User: The target is the bacterial ribosomal protein S18 acetylase RimI-like enzyme.

Target sequence: MTLIMDVEIEILREASDEVVAALGLLLPQLSATAGAPDRGAVARLLAFEANTVLAARLQGRIVGTLTLVAFPLPSGLRARIEDVVVDQAARGRGVAAALTDTALELARRMGARTVDLTSRPSREAANRLYERAGFRRRDSAVYRFELDPAGP

Starting minibinder: MEERVYILSPNRRVYITAVRRGGERIFFVRIVTRNERGRTRERYRVFYFDDDDDDDDDYEDAILRIVQ

The predicted pose of the binder on its target:
């Protein structure tokens, strides 16, 4: 037998200094408009019942994250994967695969019927990863209604 | 698909679920520890091996040596 890799995955439960700092470095890498959440925002998102926020560690350092959102509907329990990001310096080491595979296993244990995600067609490496994990592309559209931010 | 449980001490349990996929064996290892204050912590470690003819027990023994 040959060990290919192993990755430590943690369910984040508290907005520690380490967690807040790590998310502050990771989330801006998602897109040009993603900002770093403050401690209060992190505490609220971790406390939200539908969210399971995973962190991946290499050599003790948080290098990636994934959010699994599980929501009960009249049609059954469903889940989504959101906000998958791996630090640029840690890419190519199987971290995203480990995060994704762990999220799918957790969703199975919860009894979710399906796990969905969206991915741009241009993200070829990510899409290959998702297909290897067992995702199938659906012939569906995403319709978006833009809302103004709620004011203070 | 079956989860195996290893009780390493009164305060440390390891749960292993094995999956075969595309020439790989994948082990989802859930590590549950209880600290001095009685609080439990849950951590995961995911191991990827080449799928050969080795018995699952051999893989799990190797994993347990790593996570102990």
């Amino acid at each position: 037998m040959t060990l290919i890799m192993d990755v430590e995955i943690e369910i984040l439960r508290e907005a520690s200094d380490e967690v807040v700092a790590a998310l502050g470095l990771l989330l801006p890498q998602l897109s040009a408009t993603a900002g770093a959440p403050d401690r209060g925002a992190v505490a609220r998102l971790l406390a939200f019942e539908a969210n399971t926020v995973l962190a991946a560690r290499l050599q003790g350092r948080i290098v990636g994250t994934l959010t699994l959102v599980a929501f009960p509907l009249p049609s059954g329990l469903r889940a989504r994967i959101e906000d998958v990001v791996v630090d640029q310096a840690a890419r190519g080491r199987g971290v995203a695969a480990a995060l994704t595979d762990t999220a799918l296993e957790l969703a199975r244990r919860m009894g979710a019927r399906t796990v969905d995600l969206t991915s741009r067609p241009s993200r070829e490496a990510a899409n290959r990863l998702y297909e290897r994990a067992g995702f199938r592309r659906r012939d569906s559209a995403v319709y978006r209604f833009e809302l103004d931010p709620a004011g203070p | 698909m079956e989860e195996r449980v290893y009780i390493l001490s009164p305060n440390r349990r390891v749960y292993i679920t094995a999956v075969r996929r595309g020439g790989e064996r994948i082990f989802f290892v859930r590590i549950v520890t209880r600290n001095e204050r009685g609080r439990t912590r849950e951590r995961y470690r995911v191991f990827y091996f080449d799928d050969d003819d080795d018995d699952d027990d051999d893989y799990e023994d190797a994993i347990l040596r790593i996570v102990q």

Model: Every structure and outcome here is a prediction, with no binding measurements behind it.

User: Is swapping in E3A and D52E on the binder neutral for binding?

Model: Yes, it is predicted to be neutral, so the starting design remains the incumbent. In the binder's loops, A3 gives up a salt bridge to target R109, while the longer E52 keeps its hold on target M1 and adds a hydrogen bond to T2. Either the bridge matters little or new contacts offset its loss.

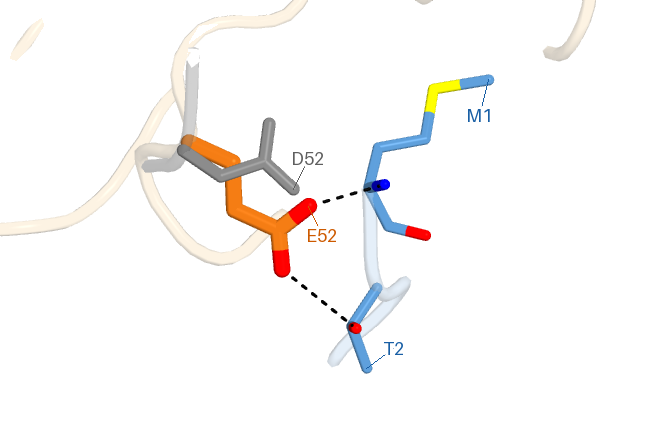
D52E beside target M1 and T2, with the old side chain gray, the new one orange and target residues blue. In every panel, a dashed line is a polar contact in that particular model; the description keeps to bonds found in a majority of the models.

User: Is the T17D, A62T variant predicted to strengthen or weaken binding?

Model: Neither; predicted binding stays about the same. On binder strand 2, D17 trades a hydrogen bond to target R109 for a salt bridge to R108, but sits near the negative E105, so attraction and repulsion may cancel. In the binder's helix, T62 loses most of alanine's contact with target M1.

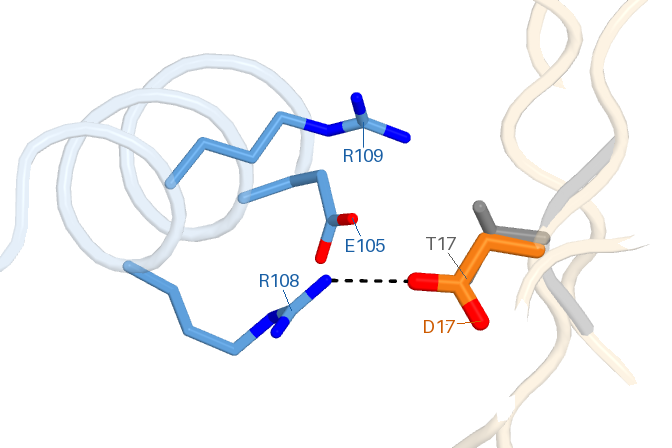
T17D with target E105, R108 and R109.

User: Assume T17S and Y44L are introduced. Does binding drop?

Model: No, it is predicted to stay level. S17 preserves the hydroxyl that bonds to target R109. On binder strand 4, L44 loses contact with target L106 but still pairs with the I9 backbone and lies against I9 and I11. A smaller hydrophobic side chain apparently suffices here.

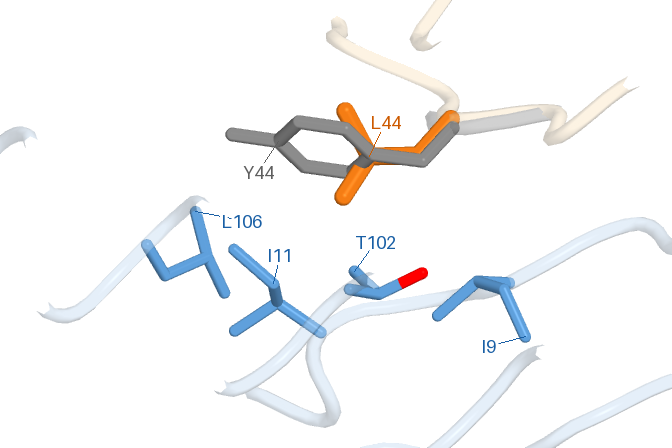
Y44L with target I9, I11, T102 and L106.

User: What would you expect E42Q with Y48S to do to binding strength?

Model: Probably weaken it greatly. Both sit on strand 4, where E42 only grazes the target. Binder Y48, however, lies against target M5 and A98 and hydrogen-bonds to D101. Serine keeps the backbone pairing and M5 contact but reaches neither helix residue, making it the likelier cause.

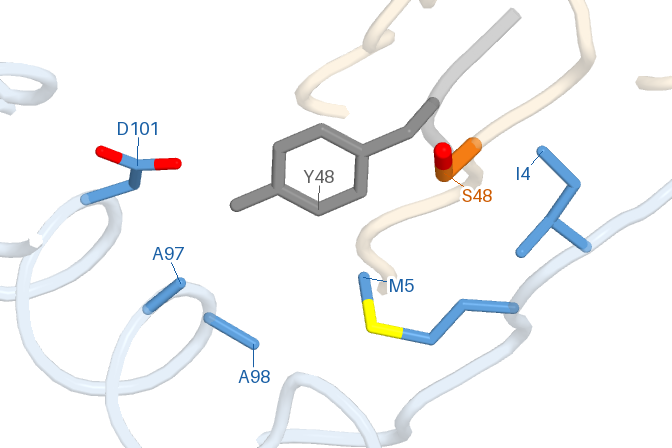
Y48S with target I4, M5, A97, A98 and D101.

User: Suppose R45L and F49N are present. Does this become a poorer binder?

Model: Yes, a far poorer one in the prediction. L45 touches target M5 and E8 but cannot form arginine's salt bridge to D6. Small, polar N49 abandons the ring's packing across target M1, T2 and L3. Binder V46 also loses its backbone bond to target V7, suggesting that the strand pairing loosens.

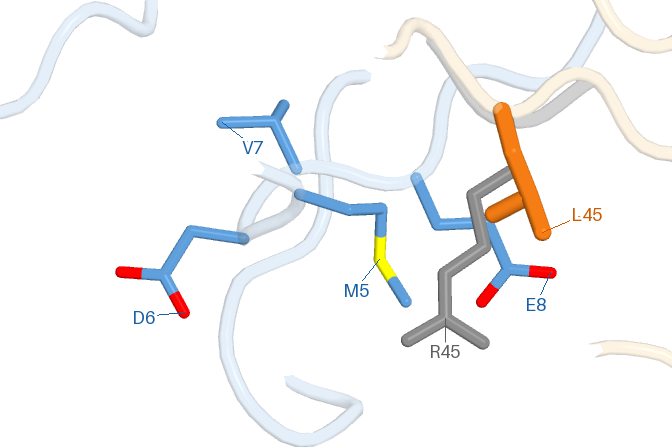
R45L with target M5, D6, V7 and E8.

User: Can the Y44L, Y59V variant out-bind the incumbent?

Model: No, it is predicted to tie. L44 again holds target I9 and I11 without L106, and V59, in the binder's helix, still rests against target M1. Neither contact seems to require an aromatic ring.

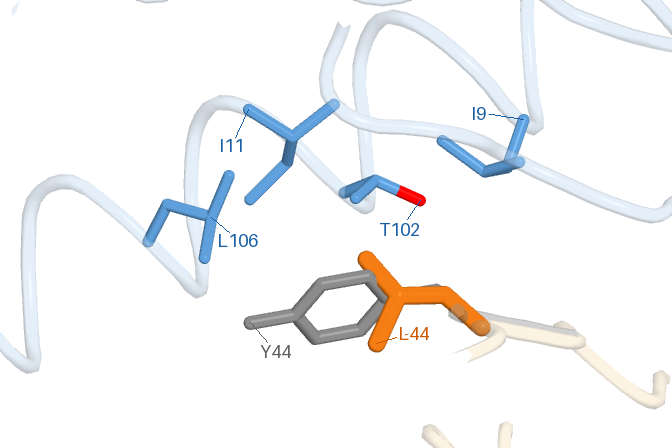
Y44L alongside target I9, I11, T102 and L106.

User: Is E3N with Y48F a neutral change?

Model: No, it is predicted to be strongly detrimental. N3 drops the bridge to target R109, a loss tolerated in the E3A variant. F48 still packs against target M5 and A98 and adds G94, but has no hydroxyl for D101. That missing hydrogen bond is the likelier explanation.

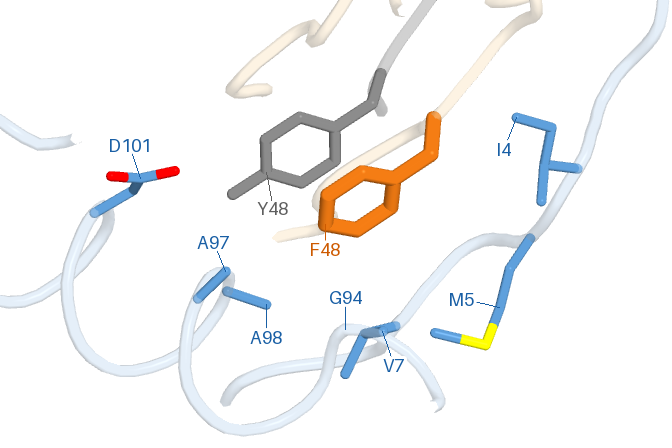
Y48F with target I4, M5, V7, G94, A97, A98 and D101.

User: Does E24W with Y59M strengthen or weaken binding?

Model: Neither, according to the prediction. On binder strand 3, the bulky W24 keeps contact with target I4 and extends to R132, while M59 takes over tyrosine's packing against target M1. The added contact brings no net gain.

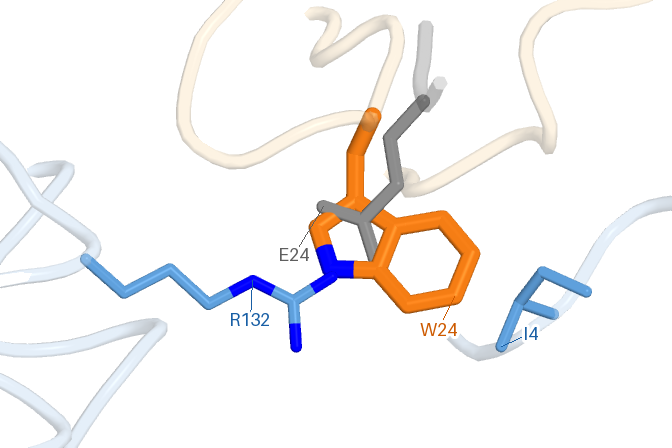
E24W with target I4 and R132.

User: Assume R4K and F28L go in. Is binding predicted to drop?

Model: No, it should hold level in the model. Binder position 4, on strand 1, makes no lasting target contact with either residue. On strand 3, L28 loses target T102 but still leans on D101 and E105, so leucine seems to cover this helix adequately.

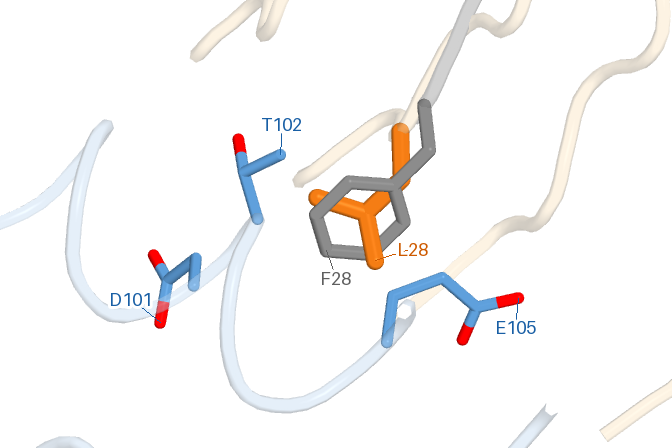
F28L with target D101, T102 and E105.

User: What should R45G with F49H do to binding?

Model: It is expected to weaken it. Glycine removes the salt bridge to target D6 and is a poor strand former. H49 retains target M1 but lets go of T2 and L3. As in the previous variant at these positions, the backbone bond to target V7 disappears, and the two swaps' effects cannot be separated.

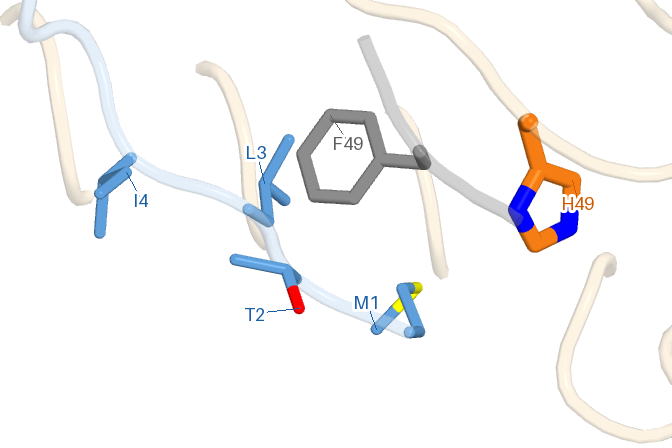
F49H with target M1, T2, L3 and I4.

User: Suppose the binder carries R21L and E24A. Is it poorer?

Model: Yes, it is predicted to be poorer. On strand 2, L21 forfeits the salt bridge to target D101 and only brushes R132 and A133. A24 is too short to reach target I4. Either loss could account for the decline.

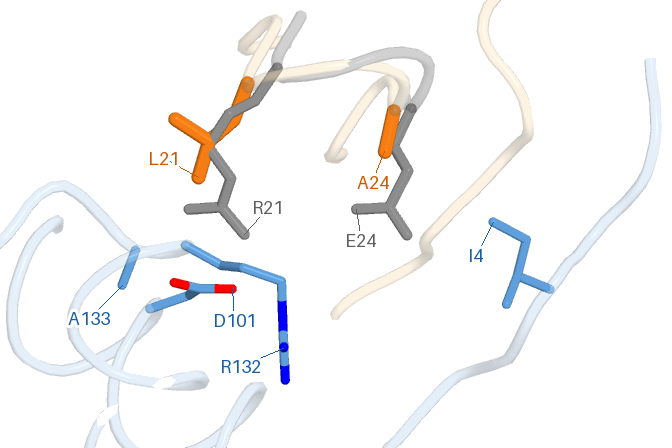
R21L and E24A with target I4, D101, R132 and A133.

User: Can the R21H, E24D variant out-bind the incumbent?

Model: No, it is predicted to fall short. H21 hydrogen-bonds to target D101 and touches A133, but histidine is mostly uncharged and probably a weak substitute for arginine. The shorter D24 hardly reaches target I4. Both variants at this pair suggest that charge at 21, reach at 24, or both matter.

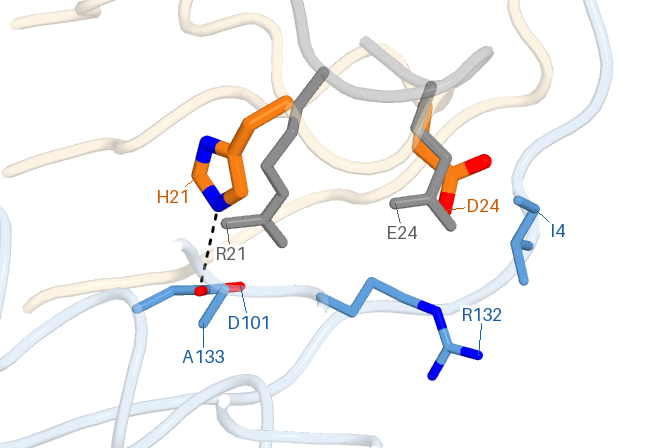
R21H and E24D beside target I4, D101, R132 and A133.

User: Is I26N with F28K neutral?

Model: No, the prediction is strongly detrimental. On strand 3, N26 loses a marginal contact with target D101. K28 forms no salt bridge with the nearby acids and gives up the packing along target D101, T102 and E105. Binder Y48 also loses its bond to D101. This face probably needs hydrophobic cover despite its charges.

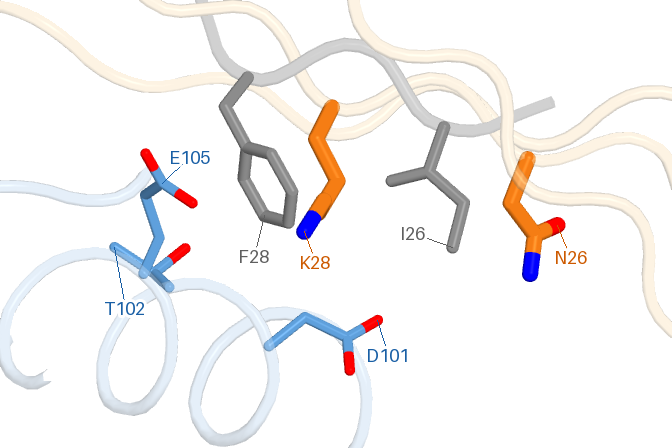
F28K and I26N with target D101, T102 and E105.

User: Does the F28L, D50E variant strengthen or weaken binding?

Model: It is predicted to strengthen it, and becomes the incumbent. L28 again contacts target D101 and E105. On strand 4, E50 keeps aspartate's backbone bond to target T2 and its packing on T2 and I4. Binder V46 now touches target A98, and Y48 gains a bond to that residue's backbone. The F28L, R4K variant ties, which points toward D50E or the combination, though E50's own contacts show no reason.

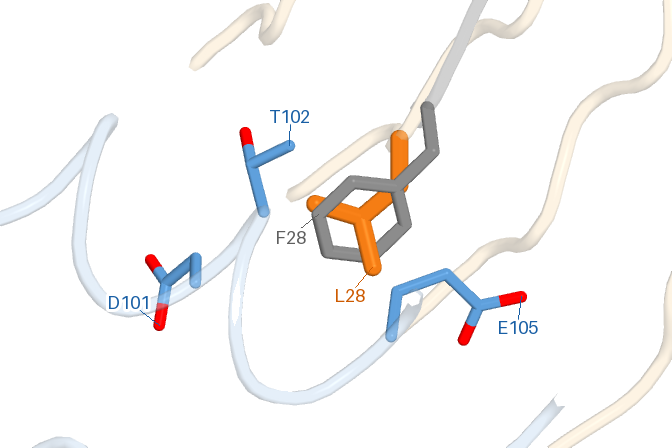
F28L next to target D101, T102 and E105.

User: Assume T17R and Y48F are added to this incumbent. Does binding drop?

Model: Yes, it is predicted to drop. T17 now only skims target E105 and R108; arginine bridges to the first but faces the like charge of the second. F48 keeps its packing yet loses hydrogen bonds to target D101 and the A97 and A98 backbone. Again the tyrosine hydroxyl looks important.

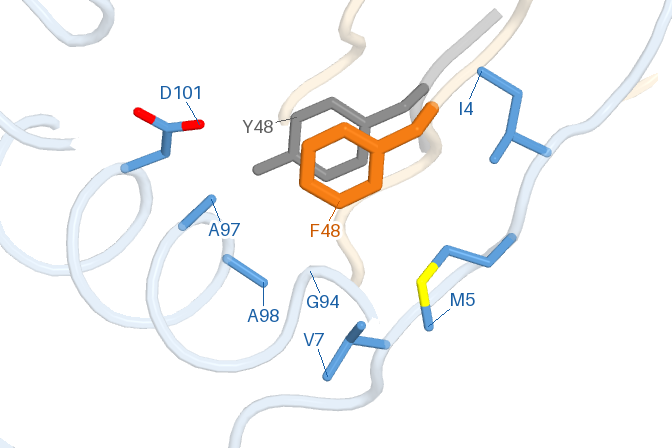
Y48F among target I4, M5, V7, G94, A97, A98 and D101.

User: What would you expect from T17V with D54T?

Model: Probably stronger binding, so this variant becomes the incumbent. V17 touches target E105 and R108 as lightly as threonine does. In the binder's loop, T54 replaces a hydrogen bond to the target M1 backbone with packing against that residue. Nonpolar contact may suit methionine, but the contacts don't establish which swap helps.

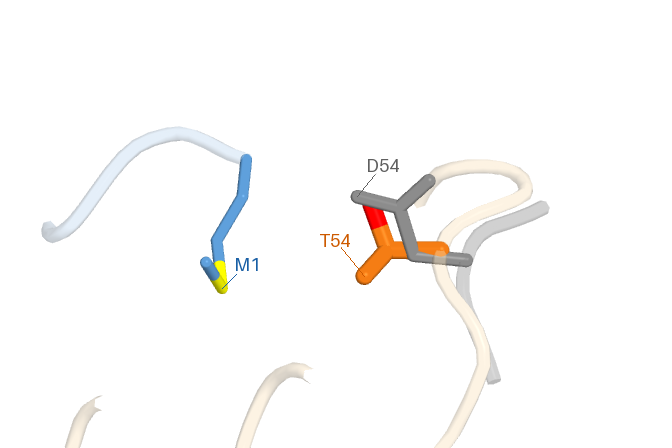
D54T with target M1.

User: Suppose R45E and Y59F are present. Is the binder poorer?

Model: Yes, poorer as modelled. In the incumbent, R45 forms salt bridges with target D6 and E8; glutamate loses both and puts a negative charge beside D6. F59 preserves the contact with target M1, as valine and methionine do, so the charge reversal is the likelier cause.

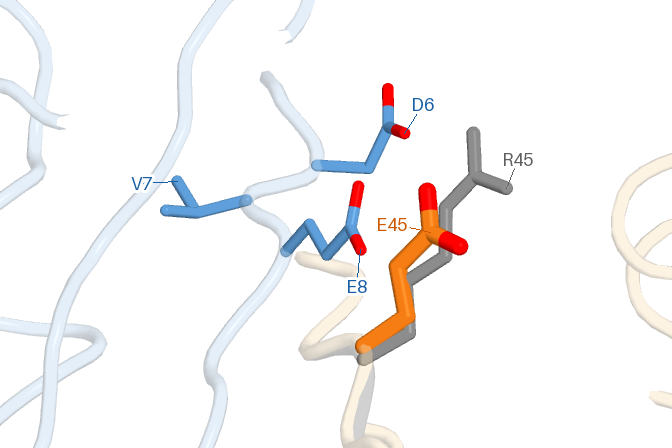
R45E with target D6, V7 and E8.

User: Which design is best overall?

Model: The one carrying T17V, F28L, D50E and D54T, which has a confidently modelled interface and is predicted to bind better than the start.

Final sequence: MEERVYILSPNRRVYIVAVRRGGERIFLVRIVTRNERGRTRERYRVFYFEDDDTDDDDYEDAILRIVQ

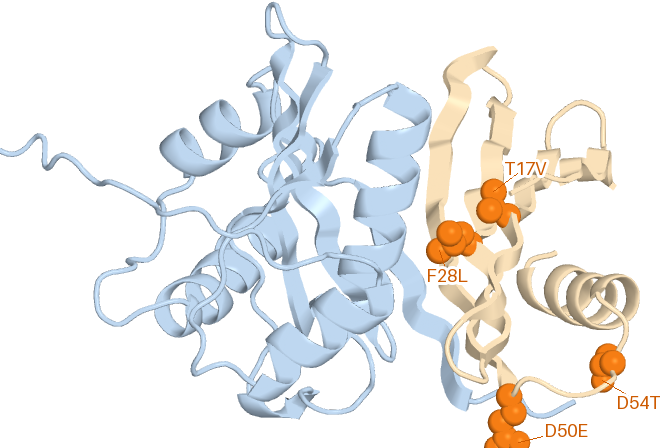
The whole final complex, with the target pale blue, the binder pale orange and side chains that differ from the start as orange spheres.

User: What does this target want from a binder?

Model: The predictions favor a strand, binder residues 44 to 50, paired with the target's backbone from T2 to I9. Along it they favor tyrosine at 48, for packing and hydrogen bonds to the target helix around D101; arginine at 45, facing target D6 and E8; phenylalanine at 49, over target M1 to L3; and tyrosine or leucine at 44.

Beside that strand, they favor arginine at binder 21 for target D101, a long side chain at 24 for target I4, and leucine or phenylalanine at 28. The best design also has V17, E50 and T54, while binder 59 tolerates several hydrophobic residues against target M1.

Since swaps come in pairs, individual effects are inferred, but the predictions argue against removing the hydroxyl at 48, losing positive charge at 21 or 45, shortening 24, or placing polar residues at 26, 28 or 49.